Biochemist: The target is an archease domain-containing protein from Candidatus Sungbacteria: MKAKQYQEFEIVPQDEHTHLRVRGSTVQDLFRNTLAGMAAFLSPDAATSPTQGRKITQEIMVRAVDISSLLVEFISRVLAEQEARGAVFTQSAFRTFGDNFLDADITGIRVEEPAAEIRAVSYADVDIKKNPDTGMFETTLVFET

The starting minibinder is: RTLEELLAAMRERGIRVLLKKYGPEKEAEVRAIIAAADPKTPEEMRELLLEIADYLERERAAQ

In silico complex, binder last:
């Protein structure tokens, strides 16, 4: 039996909300997988489409009081950049990453109708924990859709 | 979600995190600082919470 397989993210639709369960072998992987999961929800084709000529990269810097708050601030900032630029970001590369600060390049594609289907990410429910059975970092984000 | 609701959510999460790290007895002081500063944007609230964290850390280190 293969006991240690993991799924980077799982999208769980609800009535007016969508839950995104995320995992990562490191905290940085958790952040990367959160962005990838959000992108898969917003535009399933973005990660698989040719990006030549539509590719966009943006640098962002985010601060917060703890690591779980940092994830919420990171995702909220990505949503804001998507709206401002008409894009869906699918990847992140961290230049600096700590418990209270990150500096990242986020990369994605411009889309013809860049409407975020996510109105906001909830601040109340994000709590990153390490699963003692798997060693994976895990959390759930709640998107208001 | 209105700006007011977002700021309140940020405030209450920030307070919860700060009290967990620095002790529940700090609640009145932290709330008073936030009320006096009266941040009007998410950026102002974030910076304020970070400043409060720095203050509490310096205070604890001086113990």
């Amino acid at each position: 039996m293969k006991a240690k397989q993991y799924q980077e993210f799982e999208i769980v639709p609800q009535d007016e909300h969508t839950h995104l369960r995320v995992r990562g072998s490191t905290v940085q992987d958790l952040f990367r997988n959160t962005l990838a999961g959000m992108a898969a929800f917003l535009s399933p084709d973005a990660a698989t489409s040719p990006t030549q000529g539509r590719k966009i990269t943006q640098e962002i810097m985010v601060r917060a009081v703890d690591i779980s708050s940092l994830l919420v601030e990171f995702i909220s900032r990505v949503l804001a950049e998507q709206e401002a630029r008409g894009a869906v970001f699918t990847q992140s590369a961290f230049r600096t990453f700590g418990d209270n600060f990150l500096d990242a390049d986020i990369t994605g594609i411009r889309v013809e109708e860049p409407a975020a289907e996510i109105r906001a990410v909830s601040y109340a429910d994000v709590d990153i924990k390490k699963n003692p059975d798997t060693g994976m970092f895990e959390t759930t984000l709640v998107f208001e859709t | 979600r209105t700006l007011e609701e977002l700021l309140a959510a940020m405030r209450e999460r920030g307070i919860r995190v700060l009290l967990k790290k620095y002790g529940p007895e700090k609640e009145a002081e932290v709330r008073a600082i936030i009320a006096a500063a009266d941040p009007k944007t998410p950026e102002e609230m974030r910076e304020l919470l970070l400043e409060i964290a720095d203050y509490l850390e310096r205070e604890r280190a001086a113990q």

How does it sit?

Structural biologist: These structures are computed, and every effect on binding is a model's judgment of the predicted interface, not a measurement. On the binder's first helix, Leu6 and Met10 rest against target Tyr123, Arg13 reaches target Asp66, and Val17 covers target Val65 and Asp66. From the third helix, Leu50 lies over target residues 63 to 65 and Arg46 pairs with target Glu73. Binder Arg1 pairs with target Glu144.

Biochemist: What about L6V/R16Y? Leu6 leans on target Tyr123, and Arg16 grazes target Ala124.

Structural biologist: The calculation strongly disfavors it, and gives no reliable placement for the binder. Valine may be too short to reach Tyr123, but either mutation could be responsible.

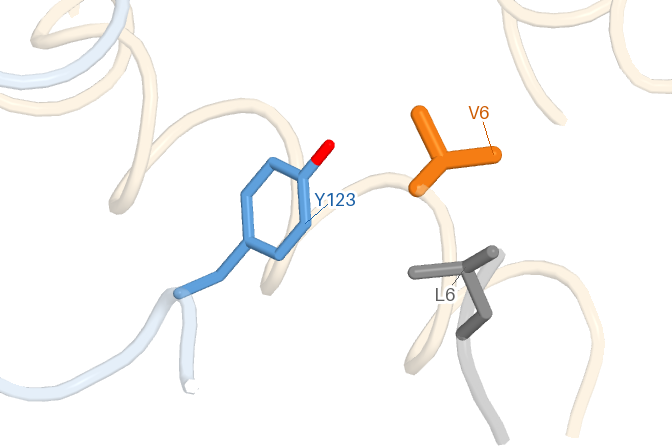
L6V near target Tyr123, overlaid on the earlier pose, with the old side chain gray, the new one orange and target residues blue. The close-ups each come from a single predicted structure, whose polar contacts are dashed; only those that persist from model to model count as bonds in the text.

Biochemist: And R13L/R16M? Besides its salt bridge to target Asp66, Arg13 touches target Ser68 and hydrogen-bonds to Ser69 and the backbone of Tyr123 and Val126.

Structural biologist: This is a much poorer predicted binder, with no dependable pose. Leucine cannot replace those polar bonds, a likely cost, though Arg16 changes too.

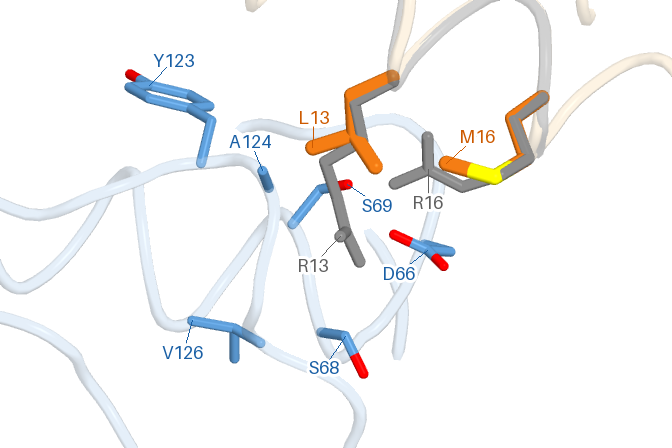
R13L/R16M overlaid on the earlier pose, near target Asp66, Ser69, Tyr123 and Ala124.

Biochemist: L6Y/R13Y replaces that same arginine, along with the leucine beside target Tyr123.

Structural biologist: It is a far better predicted binder and becomes the current lead. Tyr6 contacts target Ala120 and Val121, hydrogen-bonding to the Val121 backbone. Tyr13 lies against target Asp66, Ser69 and Tyr123, bonding to Asp66 and the Ser69 backbone. Each tyrosine offers both a broad ring and a polar tip, which probably suits this mixed surface, though their shares of the gain are unresolved.

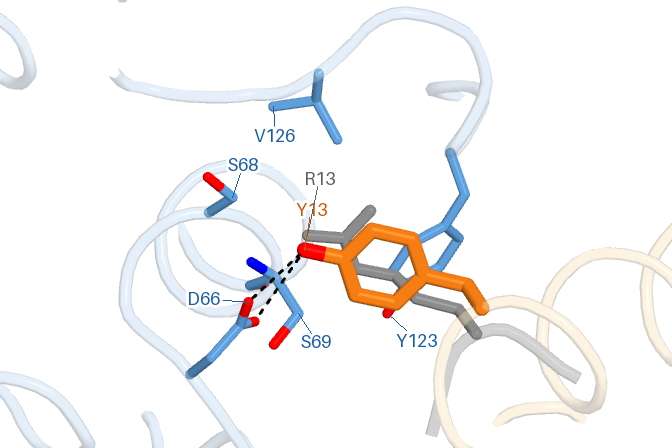
R13Y with target Asp66, Ser69 and Tyr123.

Biochemist: Does tyrosine suit Met10, which also touches target Tyr123, in M10Y?

Structural biologist: It is predicted to be highly deleterious. The binder has no well-defined position, perhaps because a rigid ring cannot fit where flexible methionine does.

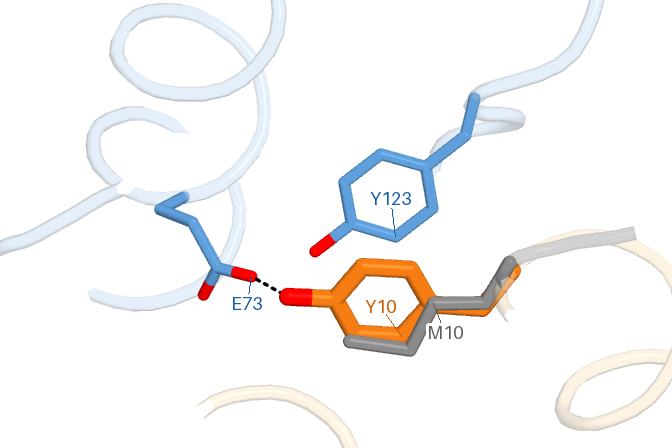
M10Y with target Glu73 and Tyr123.

Biochemist: A9E changes a first-helix alanine that has no consistent target contact.

Structural biologist: The calculation favors it, so it joins the current lead. Glu9 hydrogen-bonds to target Ser122 and the backbone of Tyr123 and Ala124, and rests against Tyr123. A carboxylate is a good acceptor for a loop's hydroxyl and amide groups, which probably outweighs Tyr6 losing touch with target Ala120.

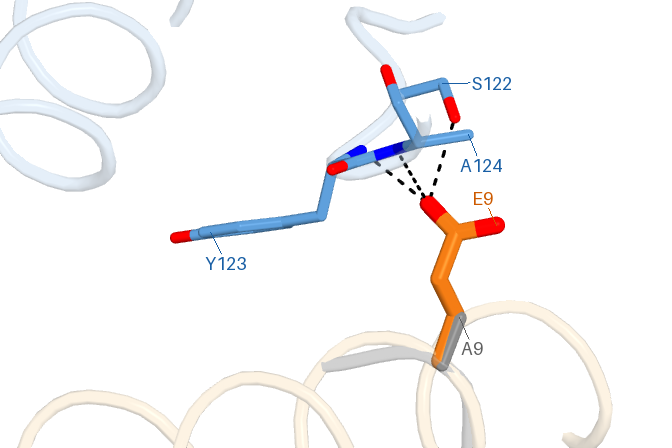
A9E with target Ser122, Tyr123 and Ala124.

Biochemist: What of L50R, at the leucine covering target Arg63, Ala64 and Val65?

Structural biologist: That candidate is heavily disfavored, with no trustworthy pose. It plausibly spoils a nonpolar contact while bringing positive charge near Arg63.

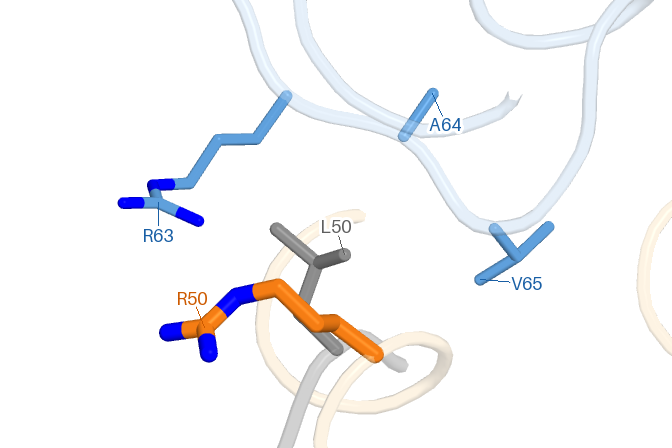
L50R with target Arg63, Ala64 and Val65.

Biochemist: Y6F removes the hydroxyl from Tyr6, which now touches target Val121 and Tyr123 and bonds to the Val121 backbone.

Structural biologist: It is a poorer predicted binder. Phe6 keeps only the Tyr123 contact, and Glu9 loses its bond to target Ala124. The hydroxyl seems to anchor the ring at Val121.

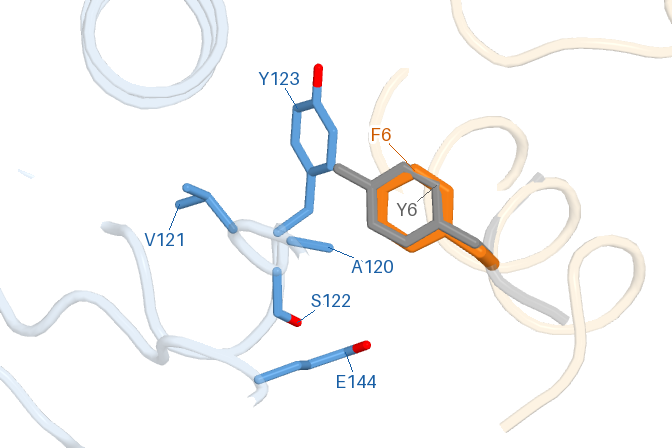
Y6F with target Val121 and Tyr123.

Biochemist: How about R1L, giving up the salt bridge to target Glu144?

Structural biologist: The predicted effect is neutral, and the current lead stays. Leu1 still touches Glu144, while the bond from Glu9 to target Ala124 disappears. A salt bridge at the flexible end of a chain may be worth little.

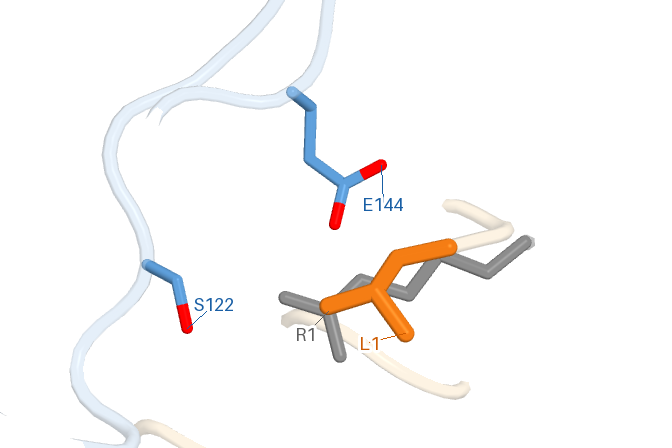
R1L with target Ser122 and Glu144.

Biochemist: R1K/A53S keeps that charge and alters third-helix Ala53, which brushes target Val65.

Structural biologist: The calculation is indifferent, so neither is kept. Lys1 retains the salt bridge and adds a bond to target Ser122, Ser53 remains marginal, and Glu9 again loses its bond to target Ala124. These look like minor exchanges at the rim.

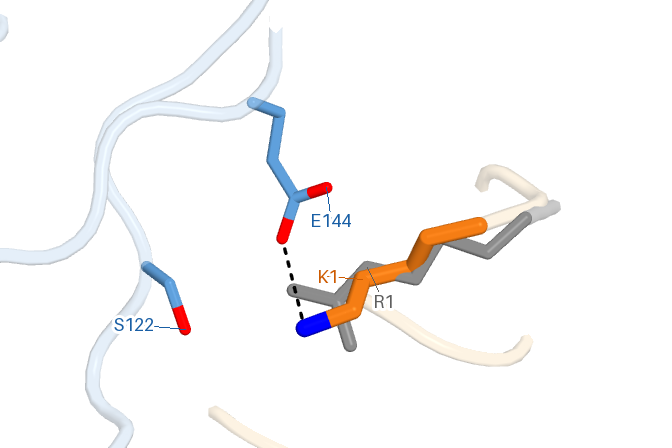
R1K with target Ser122 and Glu144.

Biochemist: And M10E/K21H? Met10 meets target Tyr123, and Lys21, further along the helix, bonds to the backbone of target Val65.

Structural biologist: Predicted binding is far poorer, and the placement is uncertain. Burying a charge beside Tyr123 could be costly, but the histidine may contribute.

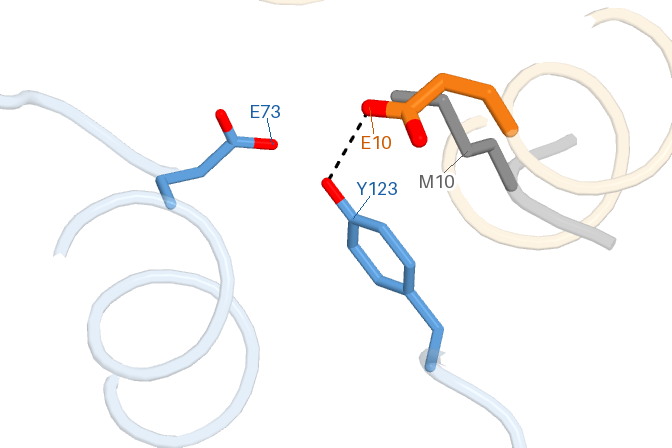
M10E with target Glu73 and Tyr123.

Biochemist: V17L adds just one carbon to the valine over target Val65 and Asp66.

Structural biologist: It is predicted to be strongly deleterious. Leu17 touches the same residues, but Tyr13 loses its packing against target Asp66 and its bond to the Ser69 backbone. Leucine's shape may nudge that neighbor out of place.

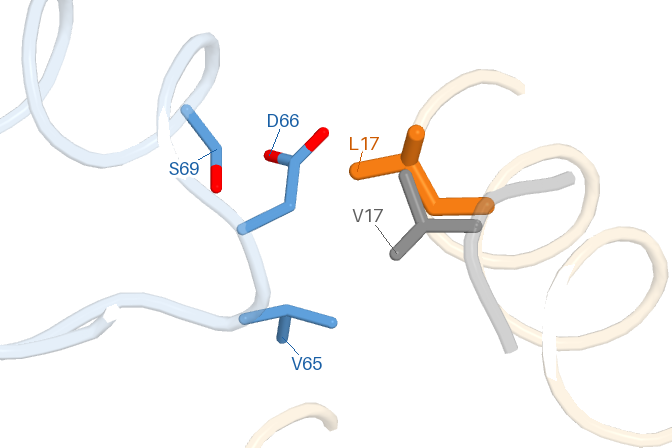
V17L with target Val65, Asp66 and Ser69.

Biochemist: Y6H/Y13H puts smaller rings in place of the tyrosines bonded to target Val121, Asp66 and Ser69.

Structural biologist: The result is a much poorer predicted binder. His6 only skims target Val121 and Tyr123. His13 bonds to target Ser69 and touches Tyr123 but misses Asp66, and Glu9 loosens its hold too. Histidine probably lacks the reach at one or both positions.

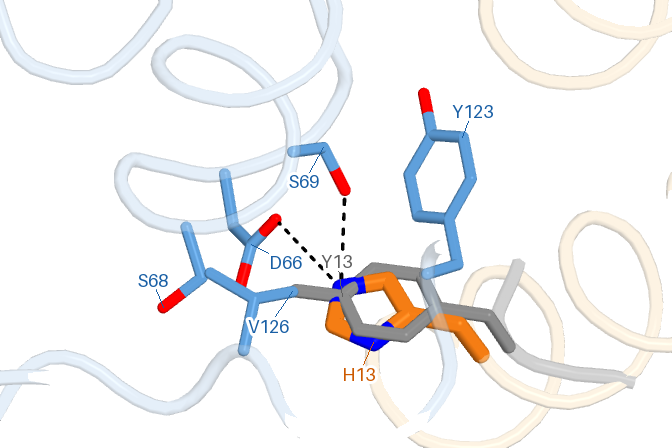
Y13H with target Asp66, Ser69 and Tyr123.

Biochemist: What does M10V/V17R do, changing the contact with target Tyr123 and the one with Val65 and Asp66?

Structural biologist: The calculation disfavors it. Val10 still meets Tyr123, and Arg17 forms salt bridges with target Asp66 and Asp127 and a bond to Ser68. Despite further gains nearby, Tyr13 loses Asp66 and Leu50 loses Val65. Arginine may compete with Tyr13 for the aspartate, though the shorter Val10 could also matter.

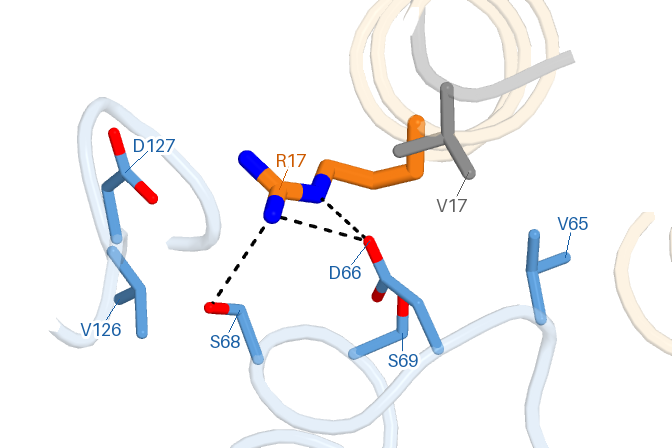
V17R with target Val65, Asp66, Ser68 and Asp127.

Biochemist: Y13L alone replaces the ring nestled among target Asp66, Ser69 and Tyr123.

Structural biologist: It is sharply disfavored, and no convincing pose emerges. Both arginine and tyrosine make hydrogen bonds here, so the site appears to need a long side chain with a polar end.

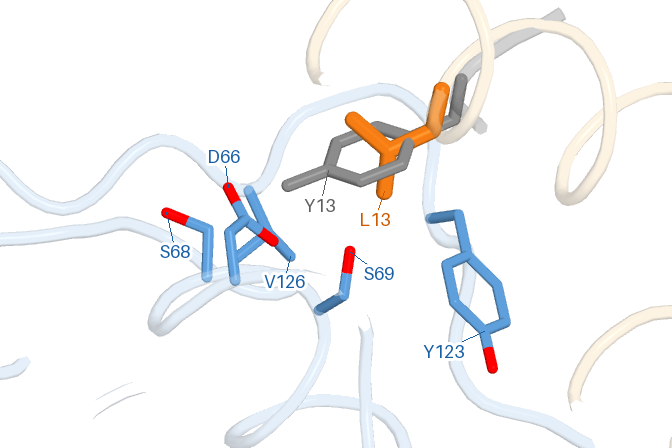
Y13L with target Asp66, Ser69 and Tyr123.

Biochemist: E9L/K21H alters the glutamate bonded to target residues 122 to 124 and the lysine bonded to target Val65.

Structural biologist: This is a far poorer predicted binder. Leu9 hardly reaches target Tyr123, Tyr6 loses contact with it, and His21 lies against target Asp66. Losing the glutamate's hydrogen bonds is a likely cause, but His21 cannot be ruled out.

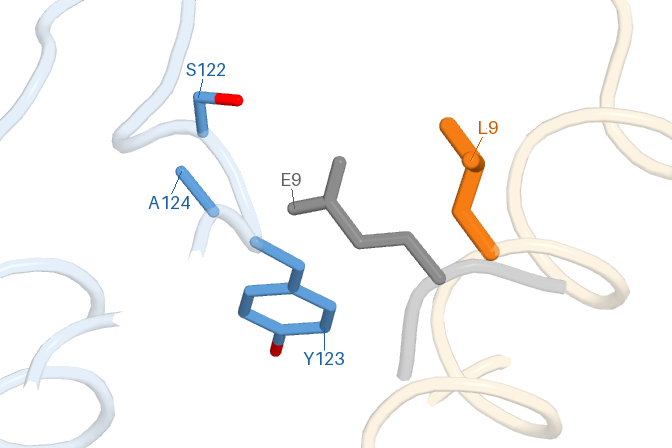
E9L with target Ser122, Tyr123 and Ala124.

Biochemist: What if only that lysine changes, as K21M?

Structural biologist: It is predicted to be neutral and is not carried forward. Met21 just brushes target Val65 and Asp66, and the Glu9 bond to target Ala124 drops away. The lysine's hydrogen bond seems dispensable, although that does not show histidine is harmless.

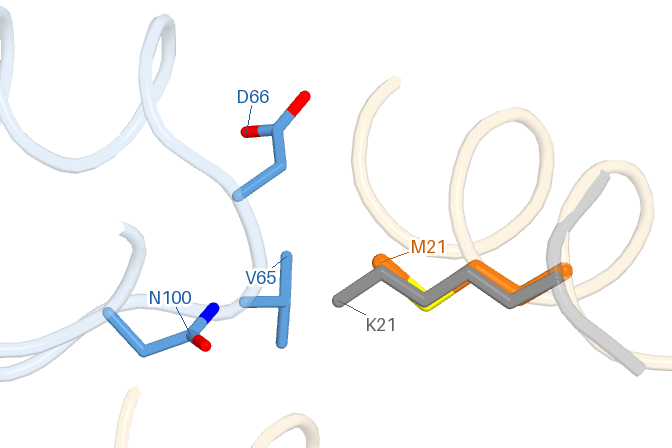
K21M with target Val65, Asp66 and Asn100.

Biochemist: R1M/G14H changes the arginine paired with target Glu144 and a first-helix glycine with no lasting target contact.

Structural biologist: The pair is predicted to be beneficial and enters the current lead. Met1 still touches Glu144, and His14 contacts target Val65 and Tyr123. Tyr6 regains target Ala120, Glu9 touches Ala124 instead of bonding to it, and Leu18 takes over from Val17 at Val65. His14 may fill a gap, and other substitutions at position 1 make little difference, but neither mutation is assessed alone.

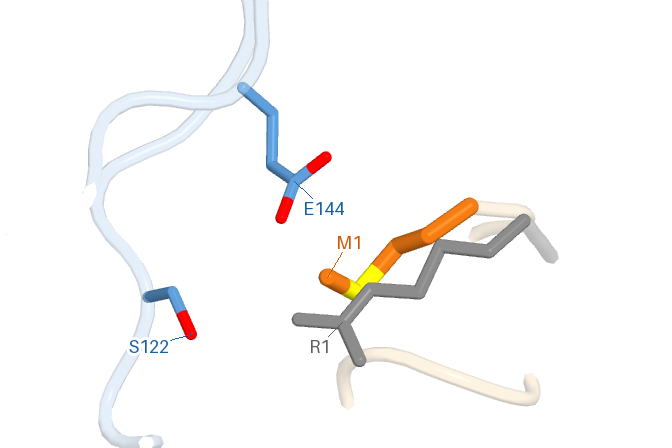
R1M with target Ser122 and Glu144.

Biochemist: And L49M, at a third-helix leucine that only grazes target Val65?

Structural biologist: It is neither a better nor a poorer predicted binder, so Leu49 stays. Met49 is equally peripheral, which may explain that, although Glu9 loses contact with target Ala124 and Leu18 with Val65.

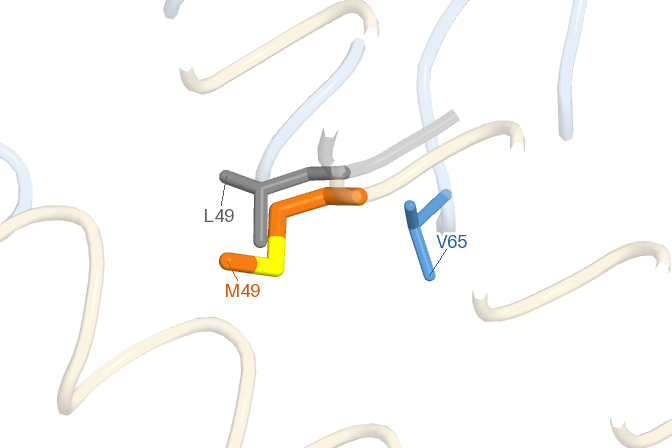
L49M with target Val65.

Biochemist: Which design comes out best overall?

Structural biologist: R1M/L6Y/A9E/R13Y/G14H, a far better predicted binder than the start, with a confidently modelled interface: MTLEEYLAEMREYHIRVLLKKYGPEKEAEVRAIIAAADPKTPEEMRELLLEIADYLERERAAQ

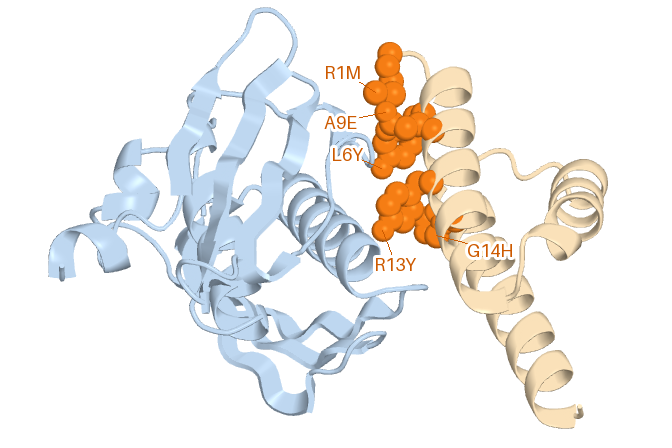
The final complex, with the target pale blue, the binder pale orange and side chains that differ from the start as orange spheres.

Biochemist: So what does this target want from a binder?

Structural biologist: The predictions favor a helix that surrounds target Tyr123 and hydrogen-bonds to the segments on either side. On the binder, that means tyrosine at position 6 for the target Val121 backbone, glutamate at 9 for the Ser122 loop, and tyrosine at 13 for Asp66 and Ser69. Methionine suits position 10, and histidine at 14 appears to span target Val65 and Tyr123. Compact Val17 and nonpolar Leu50 are worth keeping. Binder Arg46 and Asp54 add salt bridges to target Glu73 and Arg63, though their value is untested.

Positions 1, 49 and 53 look tolerant of the substitutions seen, and 21 accepts methionine. The predictions argue against dropping the hydroxyl at 6, a large ring at 10, leucine at 13 or 17, and arginine at 50, and against any new contact that pulls Tyr13 away from target Asp66.